The nanobody in this run covers a patch near the N-terminus of bacterial E2 family protein E: one face of a helix, the loop that follows it, and a stretch of strand. The binding effects described here, like the structures behind them, are computed estimates that only experiments could confirm.

Target sequence: MSILERHFQDISKKHPNATLELQSGGTAVVSMPAVQLPKGWNRAEVGIKFVVPAGYPQAAPDCFWAEPALALEHGGTPQNTGQQATPGVPSEWLWFSWHPSTWKPNSDNLLTYLNVIRRRLGEAR

Starting nanobody: DVQLQESGGGLVQAGGSLRLSCAASGSISSFLMVGWWRQAPGKEREFVARIFSNGDTQLADSVKGRFTISIDSAENTLALQMNRLKPEDTAVYYCFAQRRRSYWGQGTQVTVSS

Backbone model:
Amino acid sequence: MSILERHFQDISKKHPNATLELQSGGTAVVSMPAVQLPKGWNRAEVGIKFVVPAGYPQAAPDCFWAEPALALEHGGTPQNTGQQATPGVPSEWLWFSWHPSTWKPNSDNLLTYLNVIRRRLGEAR
Amino acid sequence: DVQLQESGGGLVQAGGSLRLSCAASGSISSFLMVGWWRQAPGKEREFVARIFSNGDTQLADSVKGRFTISIDSAENTLALQMNRLKPEDTAVYYCFAQRRRSYWGQGTQVTVSS
């Protein structure tokens, strides 16, 4: 069992609907179909995807994508967003330019990175 | 690619039992994990039970004590033994396997009448 597979097993225990898709170039895509959102967004929950780099865990995951319908509650575009084509993520998905402030390869994992994403989504801006 | 085929679904009275099976075209012991999800009409698909390649098992709280998941290595099948069934267990049950990719079966209907 690879480090990525063990880390995916751990996140799956907390988030049973998470899925993993290995890519031919050595990256992987993690999908979370229903991340809860606070007030200020146009929906109560959203599907997200993020890419695990081939050098994981020495290289951190970076950025994430959300379902294309995600917007602020009055229809505005969230900050830190754009379009970024990436293998394994549908081209219409909303890209978030968002990054971990620190990454410790020996202790951080997929749950650590999911929490980075959830902190961004916790602020409807 | 991996083919998954469920069987064993059907109509059963509340309190009854059913055993679901999932046949895989590849060696079932080679997957990172295998398991069962279900989807009731108008609801999102939800986790039921799974086995990881290291032998760890997990069951949803709603089925603990009633459902048992197992692998028959000789038959290369995943099984779900469902006891003390409730009307709330009515759903399409899907076999799931994770290797390089995620694979789903077509599903088998379980209907529990009151």
């Amino acid at each position: 069992m690879s480090i990525l597979e063990r880390h995916f097993q751990d996140i799956s225990k907390k988030h049973p609907n998470a899925t993993l898709e290995l890519q031919s170039g050595g990256t992987a895509v993690v999908s979370m179909p229903a991340v809860q959102l606070p007030k200020g967004w146009n929906r109560a929950e959203v599907g997200i995807k993020f890419v695990v780099p081939a050098g994981y865990p020495q290289a951190a995951p970076d950025c994430f994508w959300a379902e294309p319908a995600l917007a602020l509650e009055h229809g505005g575009t969230p900050q830190n967003t754009g379009q970024q084509a990436t293998p394994g993520v549908p081209s219409e998905w909303l890209w978030f330019s968002w990054h971990p402030s620190t990454w410790k390869p020996n202790s951080d994992n997929l749950l650590t990175y999911l929490n980075v994403i959830r902190r961004r989504l916790g602020e409807a801006r | 690619d991996v083919q998954l085929q469920e069987s064993g679904g059907g109509l059963v009275q509340a309190g009854g039992s059913l055993r679901l099976s999932c046949a895989a075209s590849g060696s079932i012991s080679s997957f990172l994990m295998v398991g069962w999800w279900r989807q009731a009409p108008g609801k999102e698909r939800e986790f039921v039970a799974r086995i990881f390649s290291n032998g760890d098992t997990q069951l949803a709280d709603s089925v603990k004590g009633r459902f048992t998941i197992s692998i028959d290595s000789a038959e290369n099948t995943l099984a779900l033994q469902m006891n003390r069934l409730k009307p709330e267990d009515t759903a399409v049950y899907y076999c799931f396997a994770q290797r390089r990719r995620s694979y789903w079966g077509q599903g088998t209907q379980v209907t529990v009448s009151s």

Numbering runs sequentially along each chain, with no antibody scheme. The target's helix presents Glu5, Phe8, Gln9, Ser12 and Lys13, with Met1 nearby. Its loop carries Pro16 and Asn17, and its strand runs from Thr19 to Leu22. The nanobody's CDR1 and CDR2 face the helix, its framework meets the loop, and CDR3 lies against the strand. Every replacement is made in the nanobody's working design, the best version so far.

## Asn54Tyr

The mutant Asn54Tyr, in CDR2, scores far below the starting design. Asn54 rests against the target's Met1 and hydrogen-bonds to its Gln9. With tyrosine, the model finds no convincing binding arrangement, perhaps because the ring is too bulky for this spot.

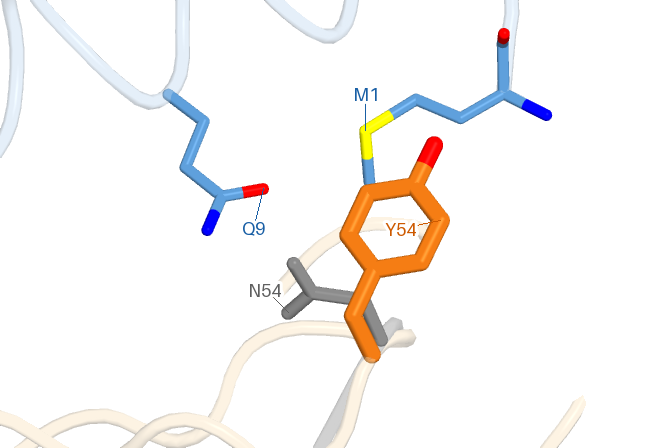
Asn54Tyr laid onto the earlier pose near target Met1 and Gln9, with the old side chain gray, the new one orange and target residues blue. In every panel, a dashed line is a polar contact in that particular model; a bond that most other predictions lack is treated as absent in the text.

## Leu32Phe

Leu32Phe, in CDR1, makes the nanobody far more likely to bind, by the model. Leucine touches the target's Glu5 and Phe8, and phenylalanine keeps both while reaching Met1 too. The broader ring probably covers this partly hydrophobic surface better, although polar contacts elsewhere are both gained and lost. This becomes the working design.

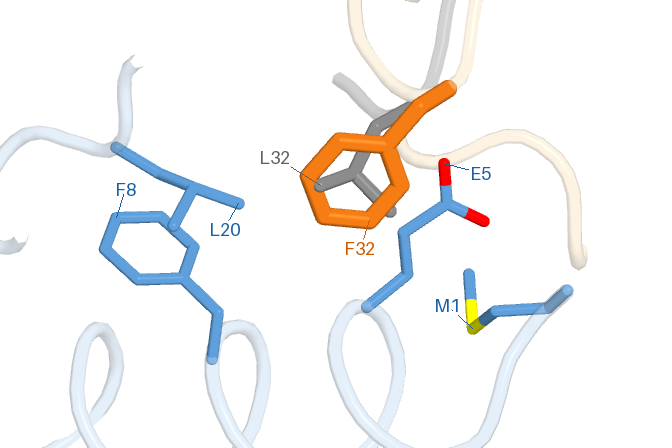
Leu32Phe with target Met1, Glu5, Phe8 and Leu20.

## Arg100Leu

In CDR3, Arg100Leu scores far below the working design. Both side chains lie against the target's Leu22, and the mutant adds a backbone hydrogen bond to it. Some CDR2 contacts shift, but nothing clearly accounts for the drop.

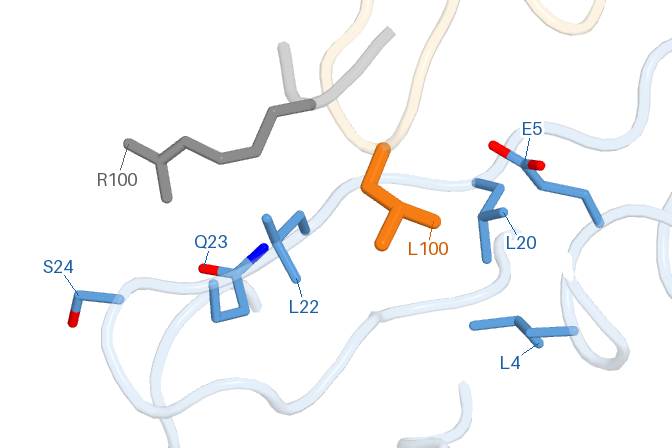
Arg100Leu beside the target strand from Leu20 to Ser24.

## Asn54Asp, Arg100Leu and Ser102Gly

Together, Asn54Asp, Arg100Leu and Ser102Gly score far below the working design. The original residues touch the target's Met1 and Gln9, its Leu22, and its Glu21, respectively, while the mutant cannot be placed reliably. Glycine lacks the hydroxyl that bonds to Glu21, but the loss cannot be assigned to one replacement.

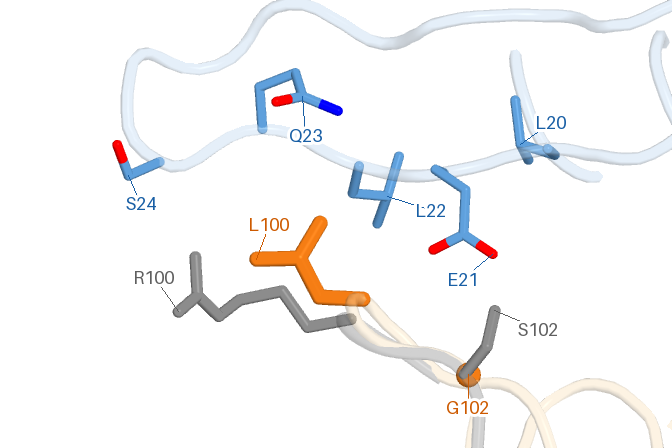
Arg100Leu and Ser102Gly laid onto the earlier pose near target Glu21 and Leu22.

## Arg100Tyr

With Arg100Tyr, the model finds binding far less likely. Tyrosine keeps arginine's contact with the target's Leu22 and adds a backbone hydrogen bond to it. The contacts leave this result unexplained.

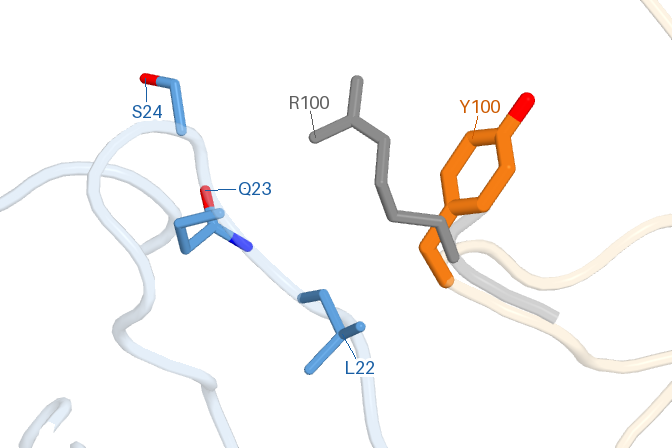
Arg100Tyr with target Leu22, Gln23 and Ser24.

## Phe52Tyr

Phe52Tyr, in CDR2, scores above the working design. The ring still lies on the target's Gln9, and the new hydroxyl hydrogen-bonds to its Ser12, a plausible fit for a polar helix face. The nanobody's Arg50 also bonds to Ser12, and its Asp56 gains a salt bridge with target Lys13. Tyr52 is carried forward.

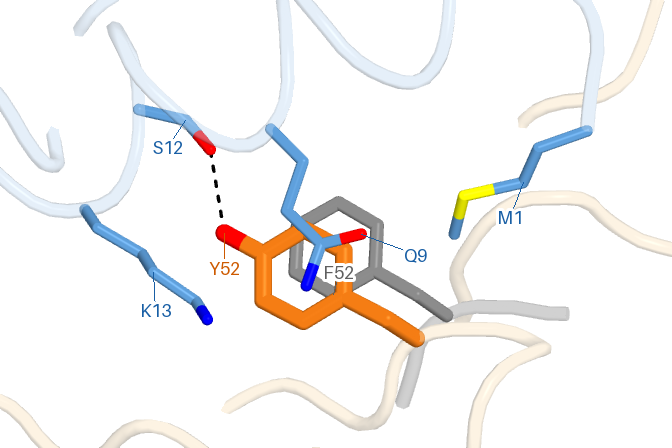
Phe52Tyr with target Gln9, Ser12 and Lys13.

## Phe32Leu

The reversal Phe32Leu scores far below the working design. Phenylalanine spans the target's Met1, Glu5 and Phe8, whereas the leucine mutant has no dependable pose. Leucine does dock in the starting design, but both comparisons favor the ring.

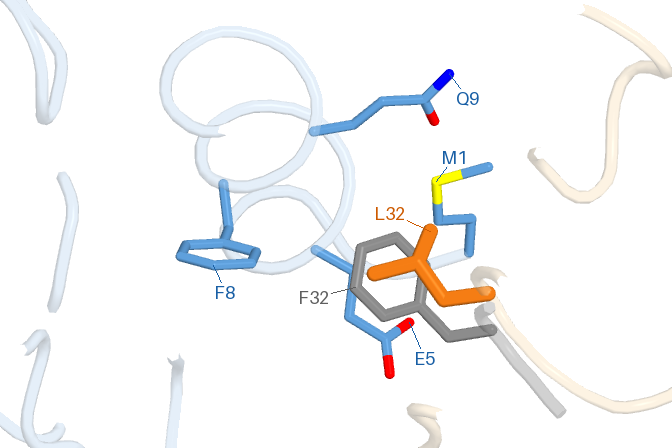
Phe32Leu with target Met1, Glu5, Phe8 and Gln9.

## Asn54Asp, Arg99Lys and Arg100Leu

Combining Asn54Asp, Arg99Lys and Arg100Leu makes binding more likely, by the model. Asp54 trades asparagine's contact with target Met1 for a hydrogen bond to target Gln9. In CDR3, Lys99 only grazes the target, as arginine did, while Leu100 settles against target Leu22, which Arg100 by now merely brushes.

All three replacements enter the working design, with no way to divide the credit. Arg100Leu alone scored far lower in an earlier background, so its effect seems to depend on the residues around it.

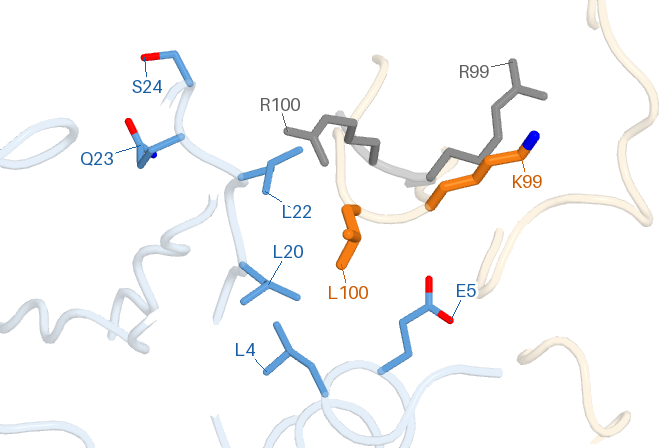
Arg100Leu and Arg99Lys near target Glu5, Leu20 and Leu22.

## Tyr52Phe

Tyr52Phe scores about level with the working design. Phenylalanine loses the hydrogen bond to target Ser12 but lies against that residue, along with Gln9 and Lys13. The hydroxyl that helped earlier appears dispensable in this background. Tyr52 stays.

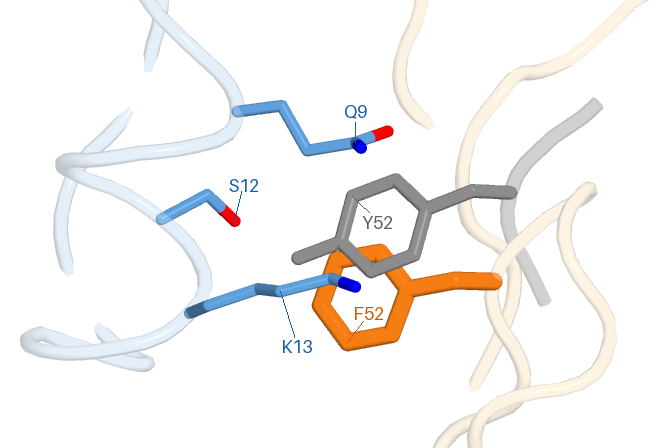
Tyr52Phe with target Gln9, Ser12 and Lys13.

## Phe32Ser

By the model, Phe32Ser is far less likely to bind. Phe32 now covers the target's Met1, Glu5, Phe8 and Gln9, and with serine no credible complex emerges. A small polar side chain presumably leaves that surface bare.

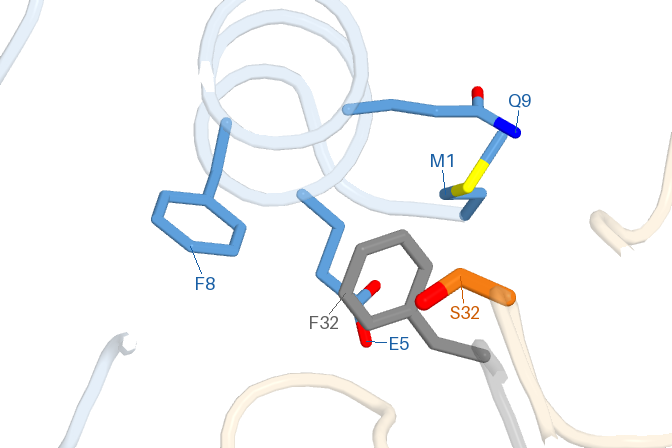
Phe32Ser with target Met1, Glu5, Phe8 and Gln9.

## Arg50Lys, Tyr52Phe and Ser102Ile

The mutant carrying Arg50Lys, Tyr52Phe and Ser102Ile scores below the working design. In CDR2, Lys50 preserves arginine's hydrogen bonds to target Ser12 and the Pro16 backbone, and Phe52 stays on the helix. Ile102 loses serine's bond to target Glu21 and makes no lasting contact. Since Tyr52Phe alone changed little, the other two are the likelier causes, though neither is isolated.

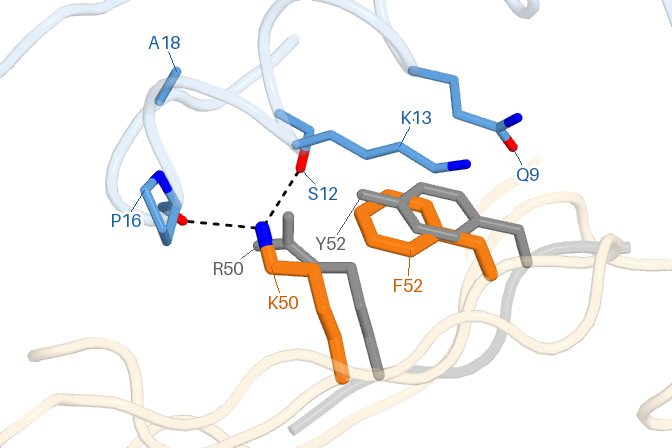
Tyr52Phe and Arg50Lys with target Gln9, Ser12, Lys13 and Pro16.

## Arg50Leu, Tyr52Gln and Asp54Tyr

Three CDR2 replacements, Arg50Leu, Tyr52Gln and Asp54Tyr, together score far below the working design. The original side chains hydrogen-bond to the target's Gln9, Ser12 and Pro16 backbone, and the mutant finds no settled position. Losing a hydrogen-bond donor at 50, losing the ring at 52 and adding bulk at 54 could each contribute.

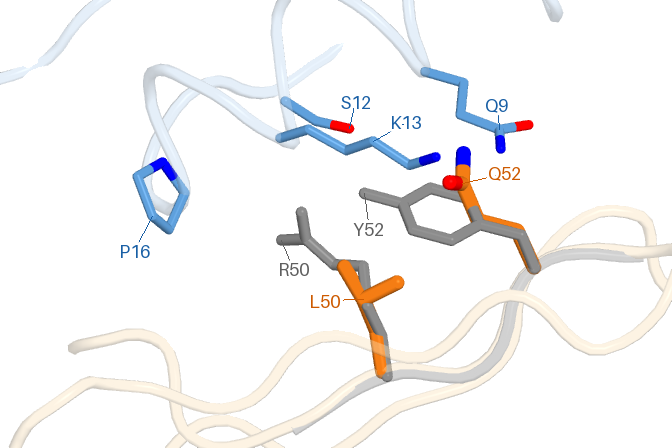
Tyr52Gln and Arg50Leu laid onto the earlier pose near target Gln9, Ser12, Lys13 and Pro16.

## Asp56Glu

Asp56Glu, in CDR2, leaves the modelled likelihood of binding about unchanged. The longer glutamate no longer nestles against target Lys13 but keeps the salt bridge, suggesting that charge matters more than length. The working design retains Asp56.

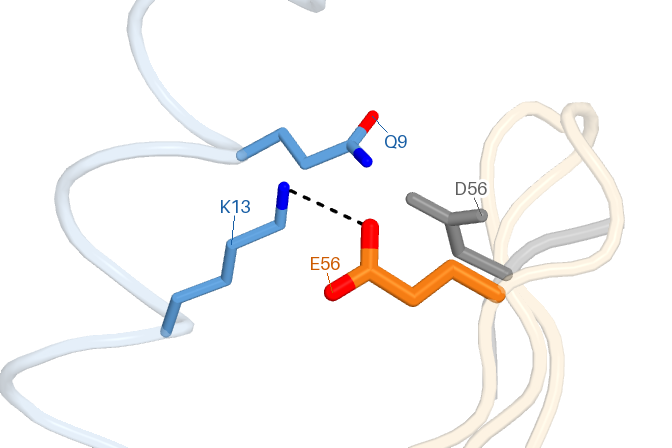
Asp56Glu with target Gln9 and Lys13.

## Tyr52Ser

The Tyr52Ser mutant scores far below the working design. Tyrosine lies across target Gln9 and Lys13 and bonds to Ser12, while the serine version cannot be docked with confidence. A hydroxyl without the ring is apparently not enough.

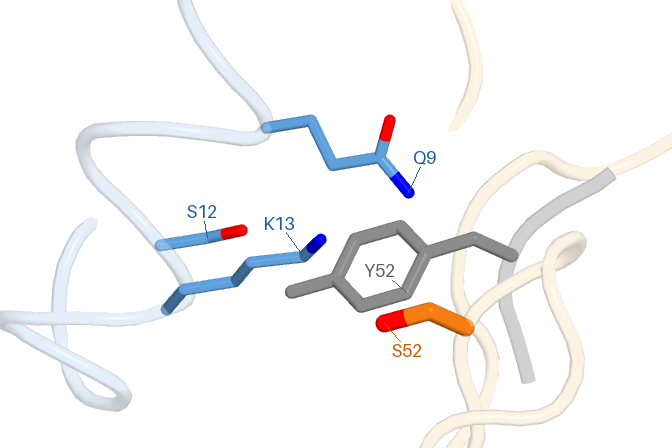
Tyr52Ser with target Gln9, Ser12 and Lys13.

## Asp54Trp

Asp54Trp is far less likely to bind, by the model. Aspartate hydrogen-bonds to target Gln9, and tryptophan leaves the nanobody without a reliable pose. As with tyrosine here, a large ring seems a poor substitute for a short polar group.

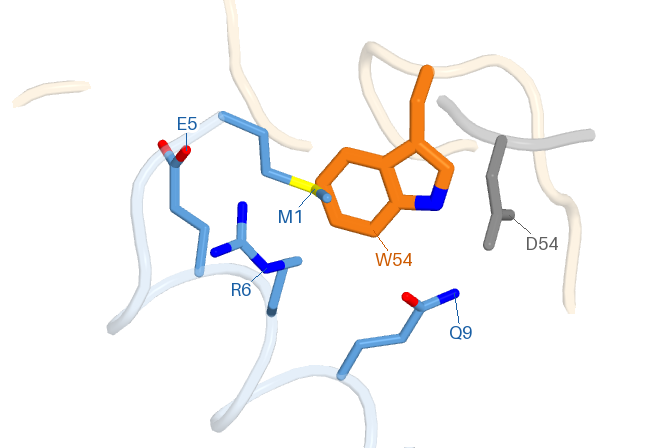
Asp54Trp with target Met1, Glu5, Arg6 and Gln9.

## Tyr52Gln

On its own, Tyr52Gln scores far below the working design. Tyrosine's contacts with target Gln9, Ser12 and Lys13 give way to an uncertain placement. Glutamine can form hydrogen bonds, so the missing piece is probably the flat aromatic surface.

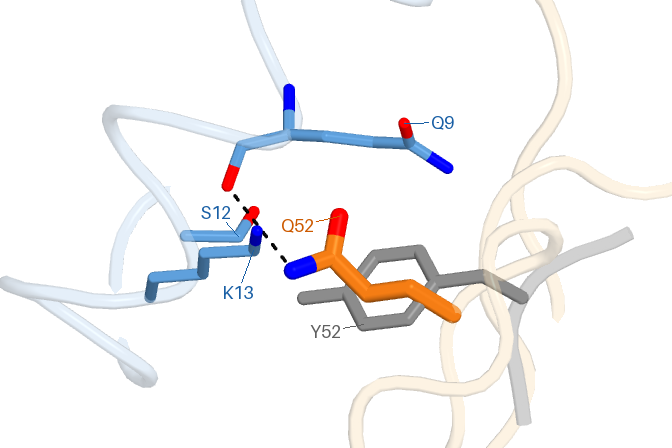
Tyr52Gln with target Gln9, Ser12 and Lys13.

## Asp56His

For Asp56His, the model rates binding far less likely. Aspartate pairs with target Lys13, but histidine holds no consistent contact. Given that glutamate is tolerated, the lost negative charge is the likely reason.

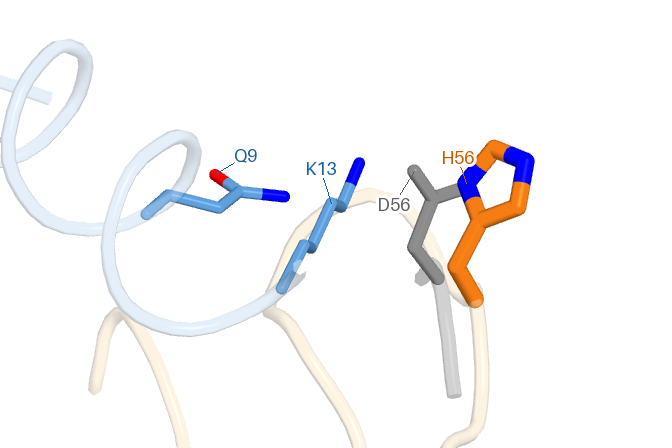
Asp56His with target Gln9 and Lys13.

## Tyr52Asp, Asp54Val and Arg101Val

With Tyr52Asp, Asp54Val and Arg101Val, the nanobody scores far below the working design and lacks a trustworthy pose. The mutant gives up both the ring on the target's helix and the carboxylate that bonds to its Gln9, while Arg101, in CDR3, had no persistent contact to lose. That points toward the CDR2 replacements without separating them.

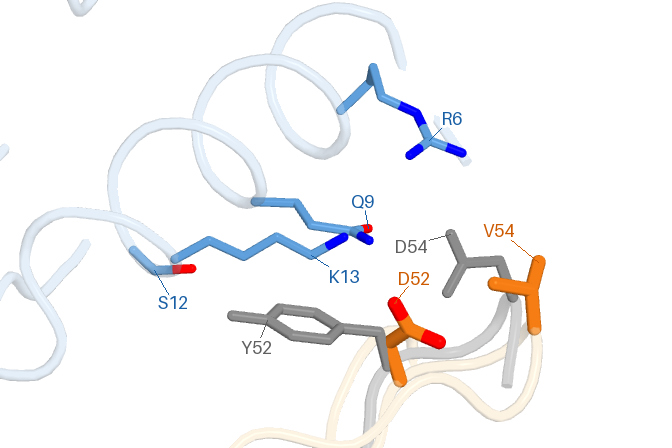
Tyr52Asp and Asp54Val laid onto the earlier pose near target Arg6, Gln9, Ser12 and Lys13.

## What the target wants

The best design carries Leu32Phe, Phe52Tyr, Asn54Asp, Arg99Lys and Arg100Leu. It scores far above the start, and its interface is predicted with confidence.

Final nanobody: DVQLQESGGGLVQAGGSLRLSCAASGSISSFFMVGWWRQAPGKEREFVARIYSDGDTQLADSVKGRFTISIDSAENTLALQMNRLKPEDTAVYYCFAQKLRSYWGQGTQVTVSS

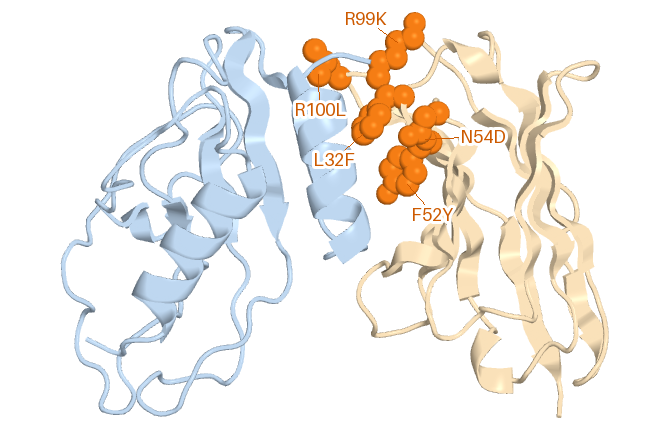
The final complex, with the target pale blue, the nanobody pale orange and side chains that differ from the start as orange spheres.

The predictions favor two aromatic rings against the target's helix: phenylalanine at nanobody position 32, over target Met1, Glu5, Phe8 and Gln9, and tyrosine or phenylalanine at 52, along target Gln9, Ser12 and Lys13. Beside them, they favor a short polar residue at 54 for target Gln9, and either acidic residue at 56 for target Lys13.

The evidence elsewhere is thinner. The nanobody's Arg50 bonds to target Ser12 and the Pro16 backbone, and its Ser102 to target Glu21. Both seem worth keeping, though neither was changed alone. Leu100 suits target Leu22 only as part of the combination that introduced it. The nanobody's Trp37 and Phe47 at the target's loop, Gln58 at its helix and Gln98 at its strand go untested.

The clearest things to avoid, by these predictions, are a smaller or nonaromatic side chain at 32 or 52, a bulky ring at 54, and loss of the negative charge at 56.